The binder covered a largely helical surface of the Mut7-C RNAse domain-containing protein from a Deltaproteobacteria bacterium. Proline and aromatic side chains lay along this surface, with histidines nearby and arginines and acidic residues around them. The starting design, a 63-residue minibinder, laid two helices across it.

Target sequence: MMREPEADAGDGRRFAVDRMMGRLARWLRVLGHDVAYGPHLVGRTLVACARREDRLLLTRDTHLLRDPHLPPHVFITSDDFRAQLREVAAAVPLGGRALLRRCLECNRLLEEVPRERARDRVPPFVWATNERFLTCPSCGRLYWPATHYAHMRQELTTLGLLPESATS

Starting binder sequence: MKLSEEEKKKMRKIKSAMQQLIDYLQFMEDSDGGELSDEEEKEILNLAEYIYEQSKEFMKKFQ

Predicted starting complex, target first:
Amino acid sequence: MMREPEADAGDGRRFAVDRMMGRLARWLRVLGHDVAYGPHLVGRTLVACARREDRLLLTRDTHLLRDPHLPPHVFITSDDFRAQLREVAAAVPLGGRALLRRCLECNRLLEEVPRERARDRVPPFVWATNERFLTCPSCGRLYWPATHYAHMRQELTTLGLLPESATS
Amino acid sequence: MKLSEEEKKKMRKIKSAMQQLIDYLQFMEDSDGGELSDEEEKEILNLAEYIYEQSKEFMKKFQ
């Protein structure tokens, strides 16, 4: 019997990402992961966050590796974000499917907004052509499906991080 | 300067368009300038045109 693959489909693996890797943190959020990331997440603060919140630590800081009690972590060797994504994917599954799940700025779960309430918050042509709107409960930013999310999904598929769509 | 409620609504619409356009531009940078589809190009142009026209209309109110 296949294991329950979507046990944490909503959240997936949770990460704490070194402030030096902001692009990686952003793309992991695009994949739907809960990612702790911010200007203060370096050194001991980063490690403490990872330990306290039970997050997988992603770091390039070799000094942290001297700690024999470092929490679960992946040492990221590349400075190219695509290679960094592959390094993370090699260590843990990144099979999340929930694009538009999290605020790219705040890491909060996005909440659906009734279409009528979005009318005064988006250009008329956006409102006319979209049925689904989401908002960040922390910063209020409004999101809607756009073609670049499909393009991002295509790129992640090409990188081997997502399965190809069923075509035939 | 104090904005009317109608002006505040317009600013929110401009803001959301700008945020979406910024996301597009960031994606393009992340993709090393990959080729845009016709649909992506149209969305970018619609957002940019909306921002331009609404900003131009807003400026007229202060002349």

All structures were models, and each gain, loss or tie in binding was calculated rather than measured. Every step mutated the incumbent, the best binder up to that point, and was compared with it.

## Step 1: Positions 32, 40 and 43

With Asp32→Gln, Glu40→His and Glu43→Leu, computed binding went down. In the binder's loop, Asp32 had formed a salt bridge with target Arg82, which the neutral glutamine could not keep. On the second helix, His40 still lay against target His151 but no longer hydrogen-bonded to it. Leu43, lacking polar side-chain atoms, gave up the glutamate's hydrogen bonds to the side chain and backbone of target Thr147. Any of these polar losses may have contributed.

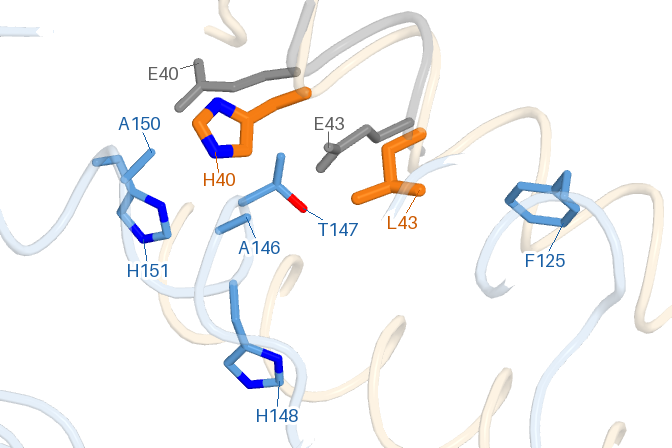
Glu40→His and Glu43→Leu near target Thr147 and His151, with old side chains in gray, new ones in orange and target residues in blue. Only one of the repeated predictions is pictured each time, with dashes for its possible hydrogen bonds; the text counts only contacts that most of the models share.

## Step 2: Positions 27, 39 and 40

Phe27→Trp, Glu39→Arg and Glu40→Asp left computed binding about level, and the incumbent stayed. Binder Phe27, on the first helix, had nestled among target Trp27, His148, His151 and Met152. The larger indole retained all but the target's tryptophan. Arg39 only grazed target Thr147, against which the glutamate had rested, while Asp40 hydrogen-bonded to both Thr147 and His151. A different aromatic ring and a shorter acid thus appeared tolerable together.

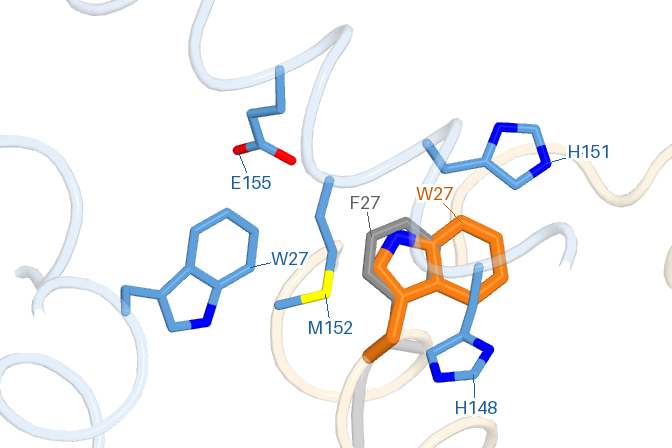
Phe27→Trp among target Trp27, His148, His151 and Met152.

## Step 3: Positions 20, 24 and 27

The combination of Gln20→Glu, Tyr24→Met and Phe27→Tyr tied with the incumbent in the prediction and was not kept. Binder Tyr27 reproduced the phenylalanine's contacts. Met24 stayed against target His148 but lost the tyrosine's contact with Ala146 and its hydrogen bonds to Thr147. Binder Glu20 remained on target Trp144, reached Ala146 and hydrogen-bonded to His148. Either those gains offset the losses, or the hydrogen bonds of binder Tyr24 mattered little.

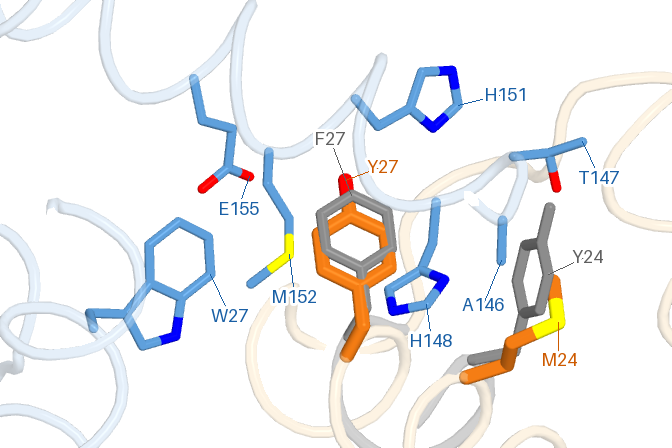
Phe27→Tyr and Tyr24→Met beside target Trp27, Thr147, His148 and Met152.

## Step 4: Positions 40, 43 and 50

After Glu40→Met, Glu43→Gln and Tyr50→Gln, the binder was predicted to bind much more weakly. No reliable arrangement of the complex emerged, so new contacts could not be assessed. The mutations removed both acids that had engaged target Thr147 and His151, along with the ring that had covered target Pro123, Pro124 and Phe125. Aromatic rings stack well on proline, and altering both ends of the second helix's footprint may have undermined its docking.

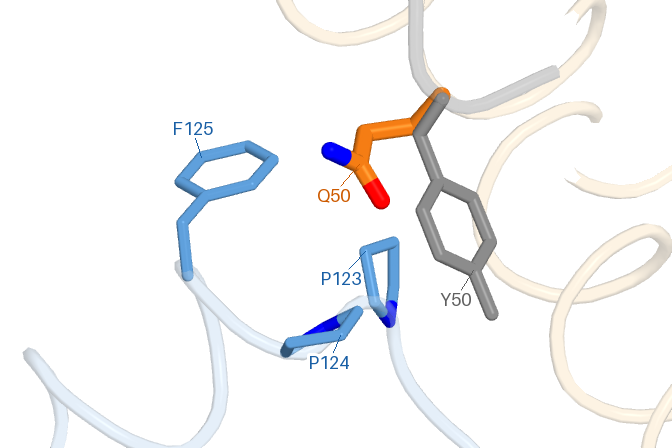
The site of Tyr50→Gln, with target Pro123, Pro124 and Phe125.

## Step 5: Positions 24, 27 and 43

The variant carrying Tyr24→Thr, Phe27→Ser and Glu43→Asp came out behind in the prediction. Of the phenylalanine's partners on the target, Ser27 touched only His148. Thr24 hydrogen-bonded to that histidine but no longer reached Ala146 or Thr147. The shorter Asp43 held the side chain of target Thr147 and let go of its backbone. All three side chains had shrunk, and the lost aromatic surface was a plausible cost.

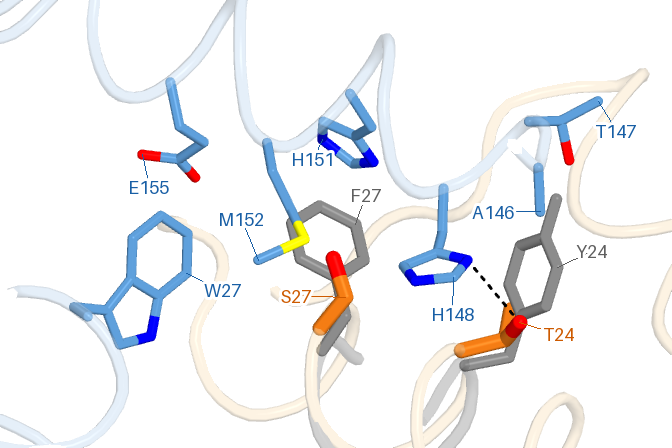
Phe27→Ser and Tyr24→Thr near target Trp27, Thr147, His148 and Met152.

## Step 6: Positions 13 and 20

Lys13→Gln and Gln20→Met made computed binding go up, and this variant became the incumbent. On the first helix, Gln13 kept the lysine's contacts with target Asp120, Arg121 and Val122 and added a hydrogen bond to the Val122 backbone. Binder Met20 extended the glutamine's contact with target Trp144 to Ala146 and Tyr149. An amide suits an exposed backbone, and a flexible nonpolar chain suits an aromatic patch, so either mutation could have supplied the gain.

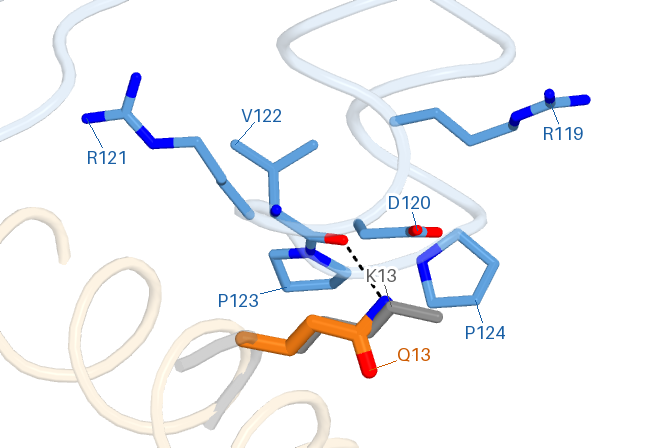
Lys13→Gln alongside target Asp120, Arg121 and Val122.

## Step 7: Positions 16, 19 and 40

Computed binding went down sharply with Ser16→Ile, Gln19→Met and Glu40→Gln. Binder Ser16 had hydrogen-bonded to the backbone of target Arg121, whereas isoleucine kept only the contact with Trp144. Met19 lay on target Arg141 without the earlier backbone hydrogen bond, and Gln40 still hydrogen-bonded to target His151 but packed less against it. Binder Ala17 also left target Pro123, and binder Met20 left Ala146 and Tyr149. The bulky, branched Ile16 may have displaced the helix, although its effect was not isolated.

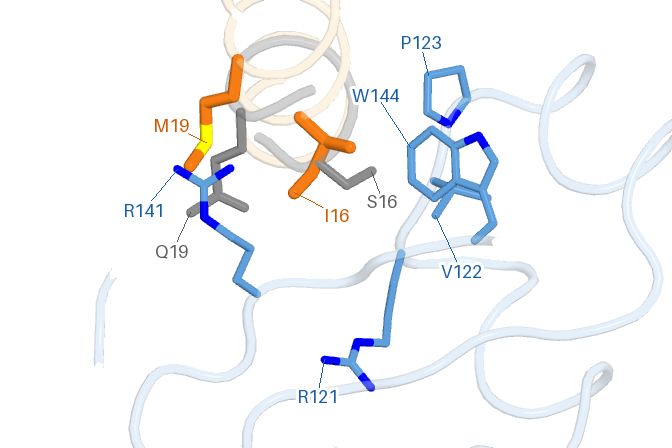
Ser16→Ile and Gln19→Met near target Arg121, Arg141 and Trp144.

## Step 8: Positions 20, 29 and 40

Met20→Tyr, Glu29→Tyr and Glu40→Asp gave a design predicted to bind more weakly. Binder Tyr20 kept the methionine's partners, added target Tyr143 and His148, and hydrogen-bonded to the Trp144 backbone. Tyr29 settled on target Arg23, which the glutamate had scarcely reached, and Asp40 hydrogen-bonded to target Thr147 and His151. Elsewhere, hydrogen bonds disappeared between binder Gln19 and target Arg141, binder Asp23 and target Tyr149, and binder Glu43 and the target Thr147 backbone. The larger rings may have made their contacts at their neighbors' expense.

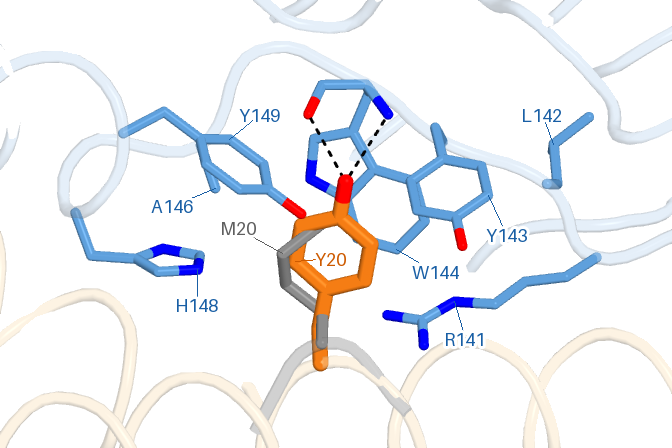
Met20→Tyr among target Tyr143, Trp144, Ala146, His148 and Tyr149.

## Step 9: Positions 17, 31 and 40

With Ala17→Leu, Ser31→Asp and Glu40→Gln, the design came out far behind in the prediction. Binder Ala17 had sat against target Pro123, but leucine contacted Trp144 instead. Binder Lys9 and Gln13 lost target Asp120, and Gln13 also lost its backbone hydrogen bond, suggesting a shifted helix. Asp31 gained a salt bridge with target Arg82 while approaching the like charge of Glu155. Gln40 preserved the glutamate's contacts with target His151, though without its charge.

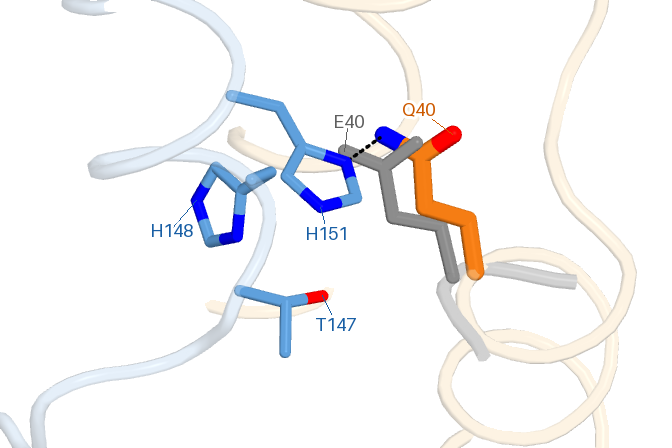
Glu40→Gln beside target Thr147, His148 and His151.

## Step 10: Positions 9, 19 and 24

The design with Lys9→Ile, Gln19→His and Tyr24→Ile was predicted to bind more tightly and replaced the incumbent. Ile9 rested on target Asp120 as the lysine had, and His19 kept the glutamine's packing and backbone hydrogen bond with target Arg141. Ile24 retained only target His148, giving up Ala146 and the hydrogen bonds to Thr147. Binder Glu43 now touched target Ala146 and binder Ser31 hydrogen-bonded to target Glu155, but binder Met20 and Asp23 lost target Tyr149. These exchanges did not clearly explain the gain.

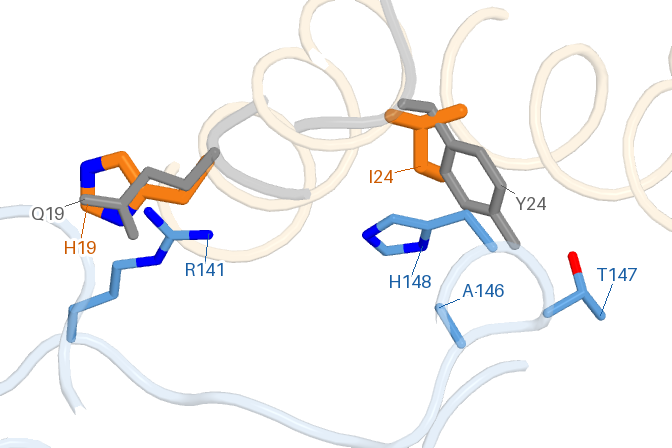
Tyr24→Ile and Gln19→His near target Arg141, Thr147 and His148.

## Step 11: Positions 24, 26 and 47

Ile24→Val, Gln26→His and Leu47→Val sent computed binding steeply down. Val24 and Val47 still touched target His148 and Phe125, respectively, and His26 added a hydrogen bond to its existing partner, target Arg26. However, binder Ala17 lost target Pro123, and binder His19 lost its hydrogen bond to target Arg141. Valine is shorter than the residues it replaced and less favorable in a helix, so looser packing was possible, but the contacts alone did not account for so large a drop.

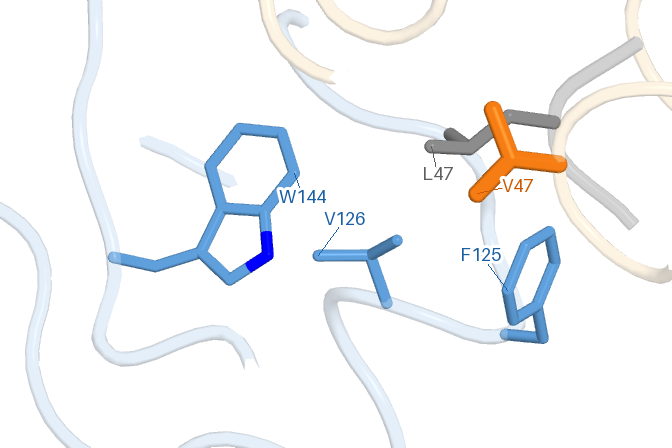
Leu47→Val near target Phe125, Val126 and Trp144.

## Step 12: Positions 27 and 29

The pair Phe27→Ser and Glu29→Tyr came out behind the incumbent in the prediction. Ser27 merely brushed the target where phenylalanine had filled the space among Trp27, His148, His151 and Met152. Binder Tyr29 gained packing and a hydrogen bond with target Arg23. As in step 5, the result was consistent with a need for a ring at binder position 27, although Tyr29 had also appeared in a weaker-predicted design before.

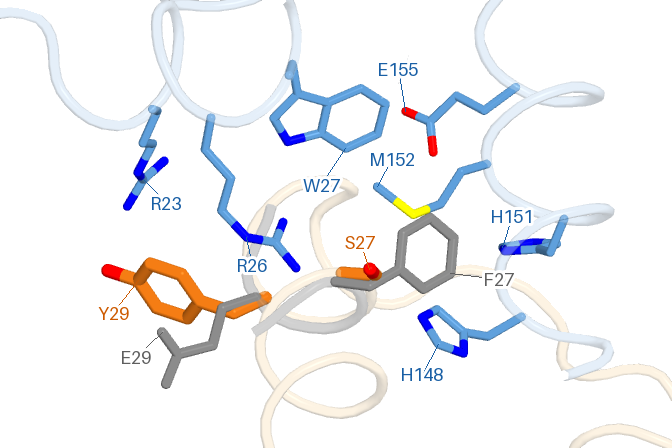
Phe27→Ser and Glu29→Tyr with target Arg23, Trp27, His148 and Met152.

## Step 13: Positions 28, 30 and 32

Computed binding held roughly steady with Met28→Ala, Asp30→Glu and Asp32→Phe, and none was retained. Neither residue at binder position 28 had a stable target contact. Glu30 stayed on target Arg23, but lost the aspartate's salt bridges with Arg23 and Arg26 and its hydrogen bond to Trp27. Binder Phe32, replacing an aspartate that by now hardly reached target Arg82, lay against target Trp27, His151, Met152 and Glu155. This new packing may have balanced the polar losses.

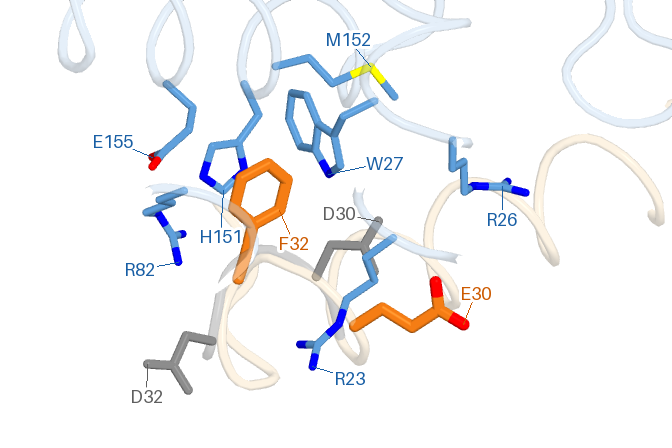
Asp30→Glu and Asp32→Phe near target Arg23, Arg26, Trp27, His151 and Met152.

## Step 14: Positions 22 and 32

Ile22→Gly with Asp32→Phe made no appreciable difference to computed binding, so the incumbent stood. Binder position 22 had no consistent target contact before or after. Phe32 only skimmed target Arg23 and Arg82, so its broader packing in step 13 seemed to depend on the accompanying mutations.

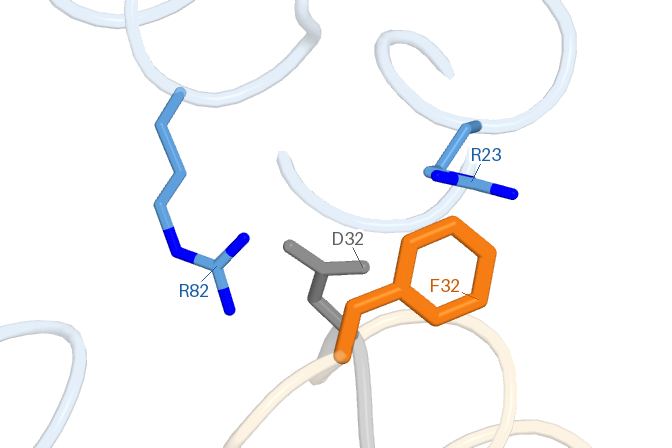
Asp32→Phe near target Arg23 and Arg82.

## Step 15: Positions 32 and 54

The prediction for Asp32→Phe with Gln54→Asn was essentially unchanged, and the pair was dropped. Binder position 54, on the second helix, remained without a lasting target contact. Phe32 made only glancing contact with target Arg82 and Glu155, offering little more than the aspartate had.

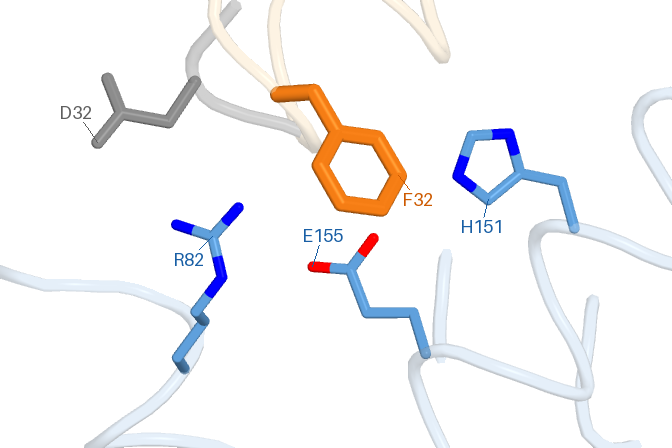
Asp32→Phe beside target Arg82, His151 and Glu155.

## Step 16: Positions 32 and 46

Asp32→Phe and Asn46→Met came out about even in the prediction and were not carried forward. Here binder Phe32 did lean on target Arg82, and binder Met46 took over the asparagine's contact with target Phe125. Both pairings were chemically reasonable, yet together they brought no clear computed benefit.

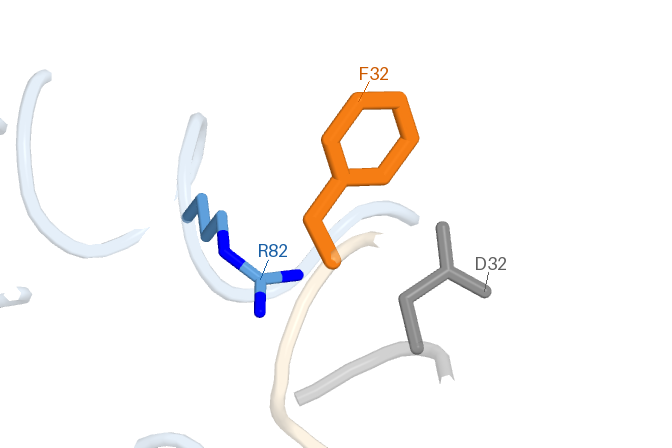
Asp32→Phe against target Arg82.

## The resulting design

The best design was that of step 10, carrying Lys9→Ile, Lys13→Gln, Gln19→His, Gln20→Met and Tyr24→Ile, all on the first helix. It came out far ahead of the starting design in the prediction, with a confidently modelled interface.

Final binder sequence: MKLSEEEKIKMRQIKSAMHMLIDILQFMEDSDGGELSDEEEKEILNLAEYIYEQSKEFMKKFQ

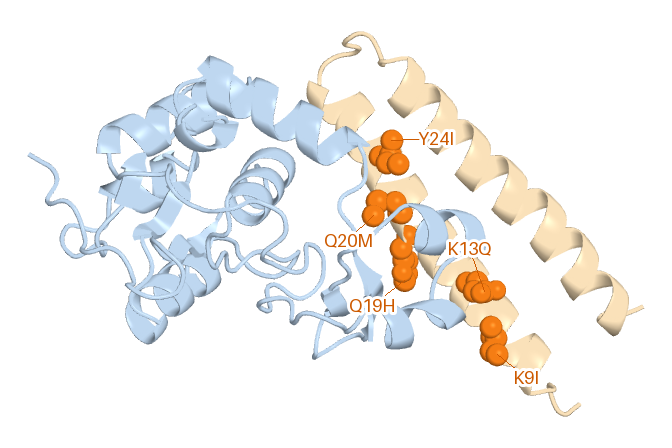
The final complex, with the target in pale blue, the binder in pale orange and side chains that differ from the start as orange spheres.

## What the predictions favored

Because mutations always came in groups, these preferences were inferences. Along the binder's first helix, the predictions favored Gln13 and Ser16 for hydrogen bonds to the backbone of target Val122 and Arg121, and a small Ala17 against target Pro123. They favored a flexible nonpolar Met20 on target Trp144 and Ala146, and Ile24 on target His148. Binder position 27 appeared to need an aromatic ring among target Trp27, His148, His151 and Met152. Binder Asp23 paired with target Arg141 and binder Asp30 with target Arg23 and Arg26, though the former was never varied and the latter proved replaceable alongside Phe32.

On the second helix, the predictions favored an acid at position 40 and glutamate at 43, facing target His151 and Thr147. Binder Leu47 and Tyr50 were best left in place, covering target Phe125 and the adjacent prolines.

Changes to avoid, all seen in designs with lower computed binding, included bulk at binder positions 16 and 17, tyrosine at 20 or 29, short side chains at 24, 27 or 47, aspartate at 31 and loss of the acid at 40 or 43. Binder positions 22, 28, 46 and 54 tolerated the substitutions tried, as did position 32 with phenylalanine, but offered no predicted gain.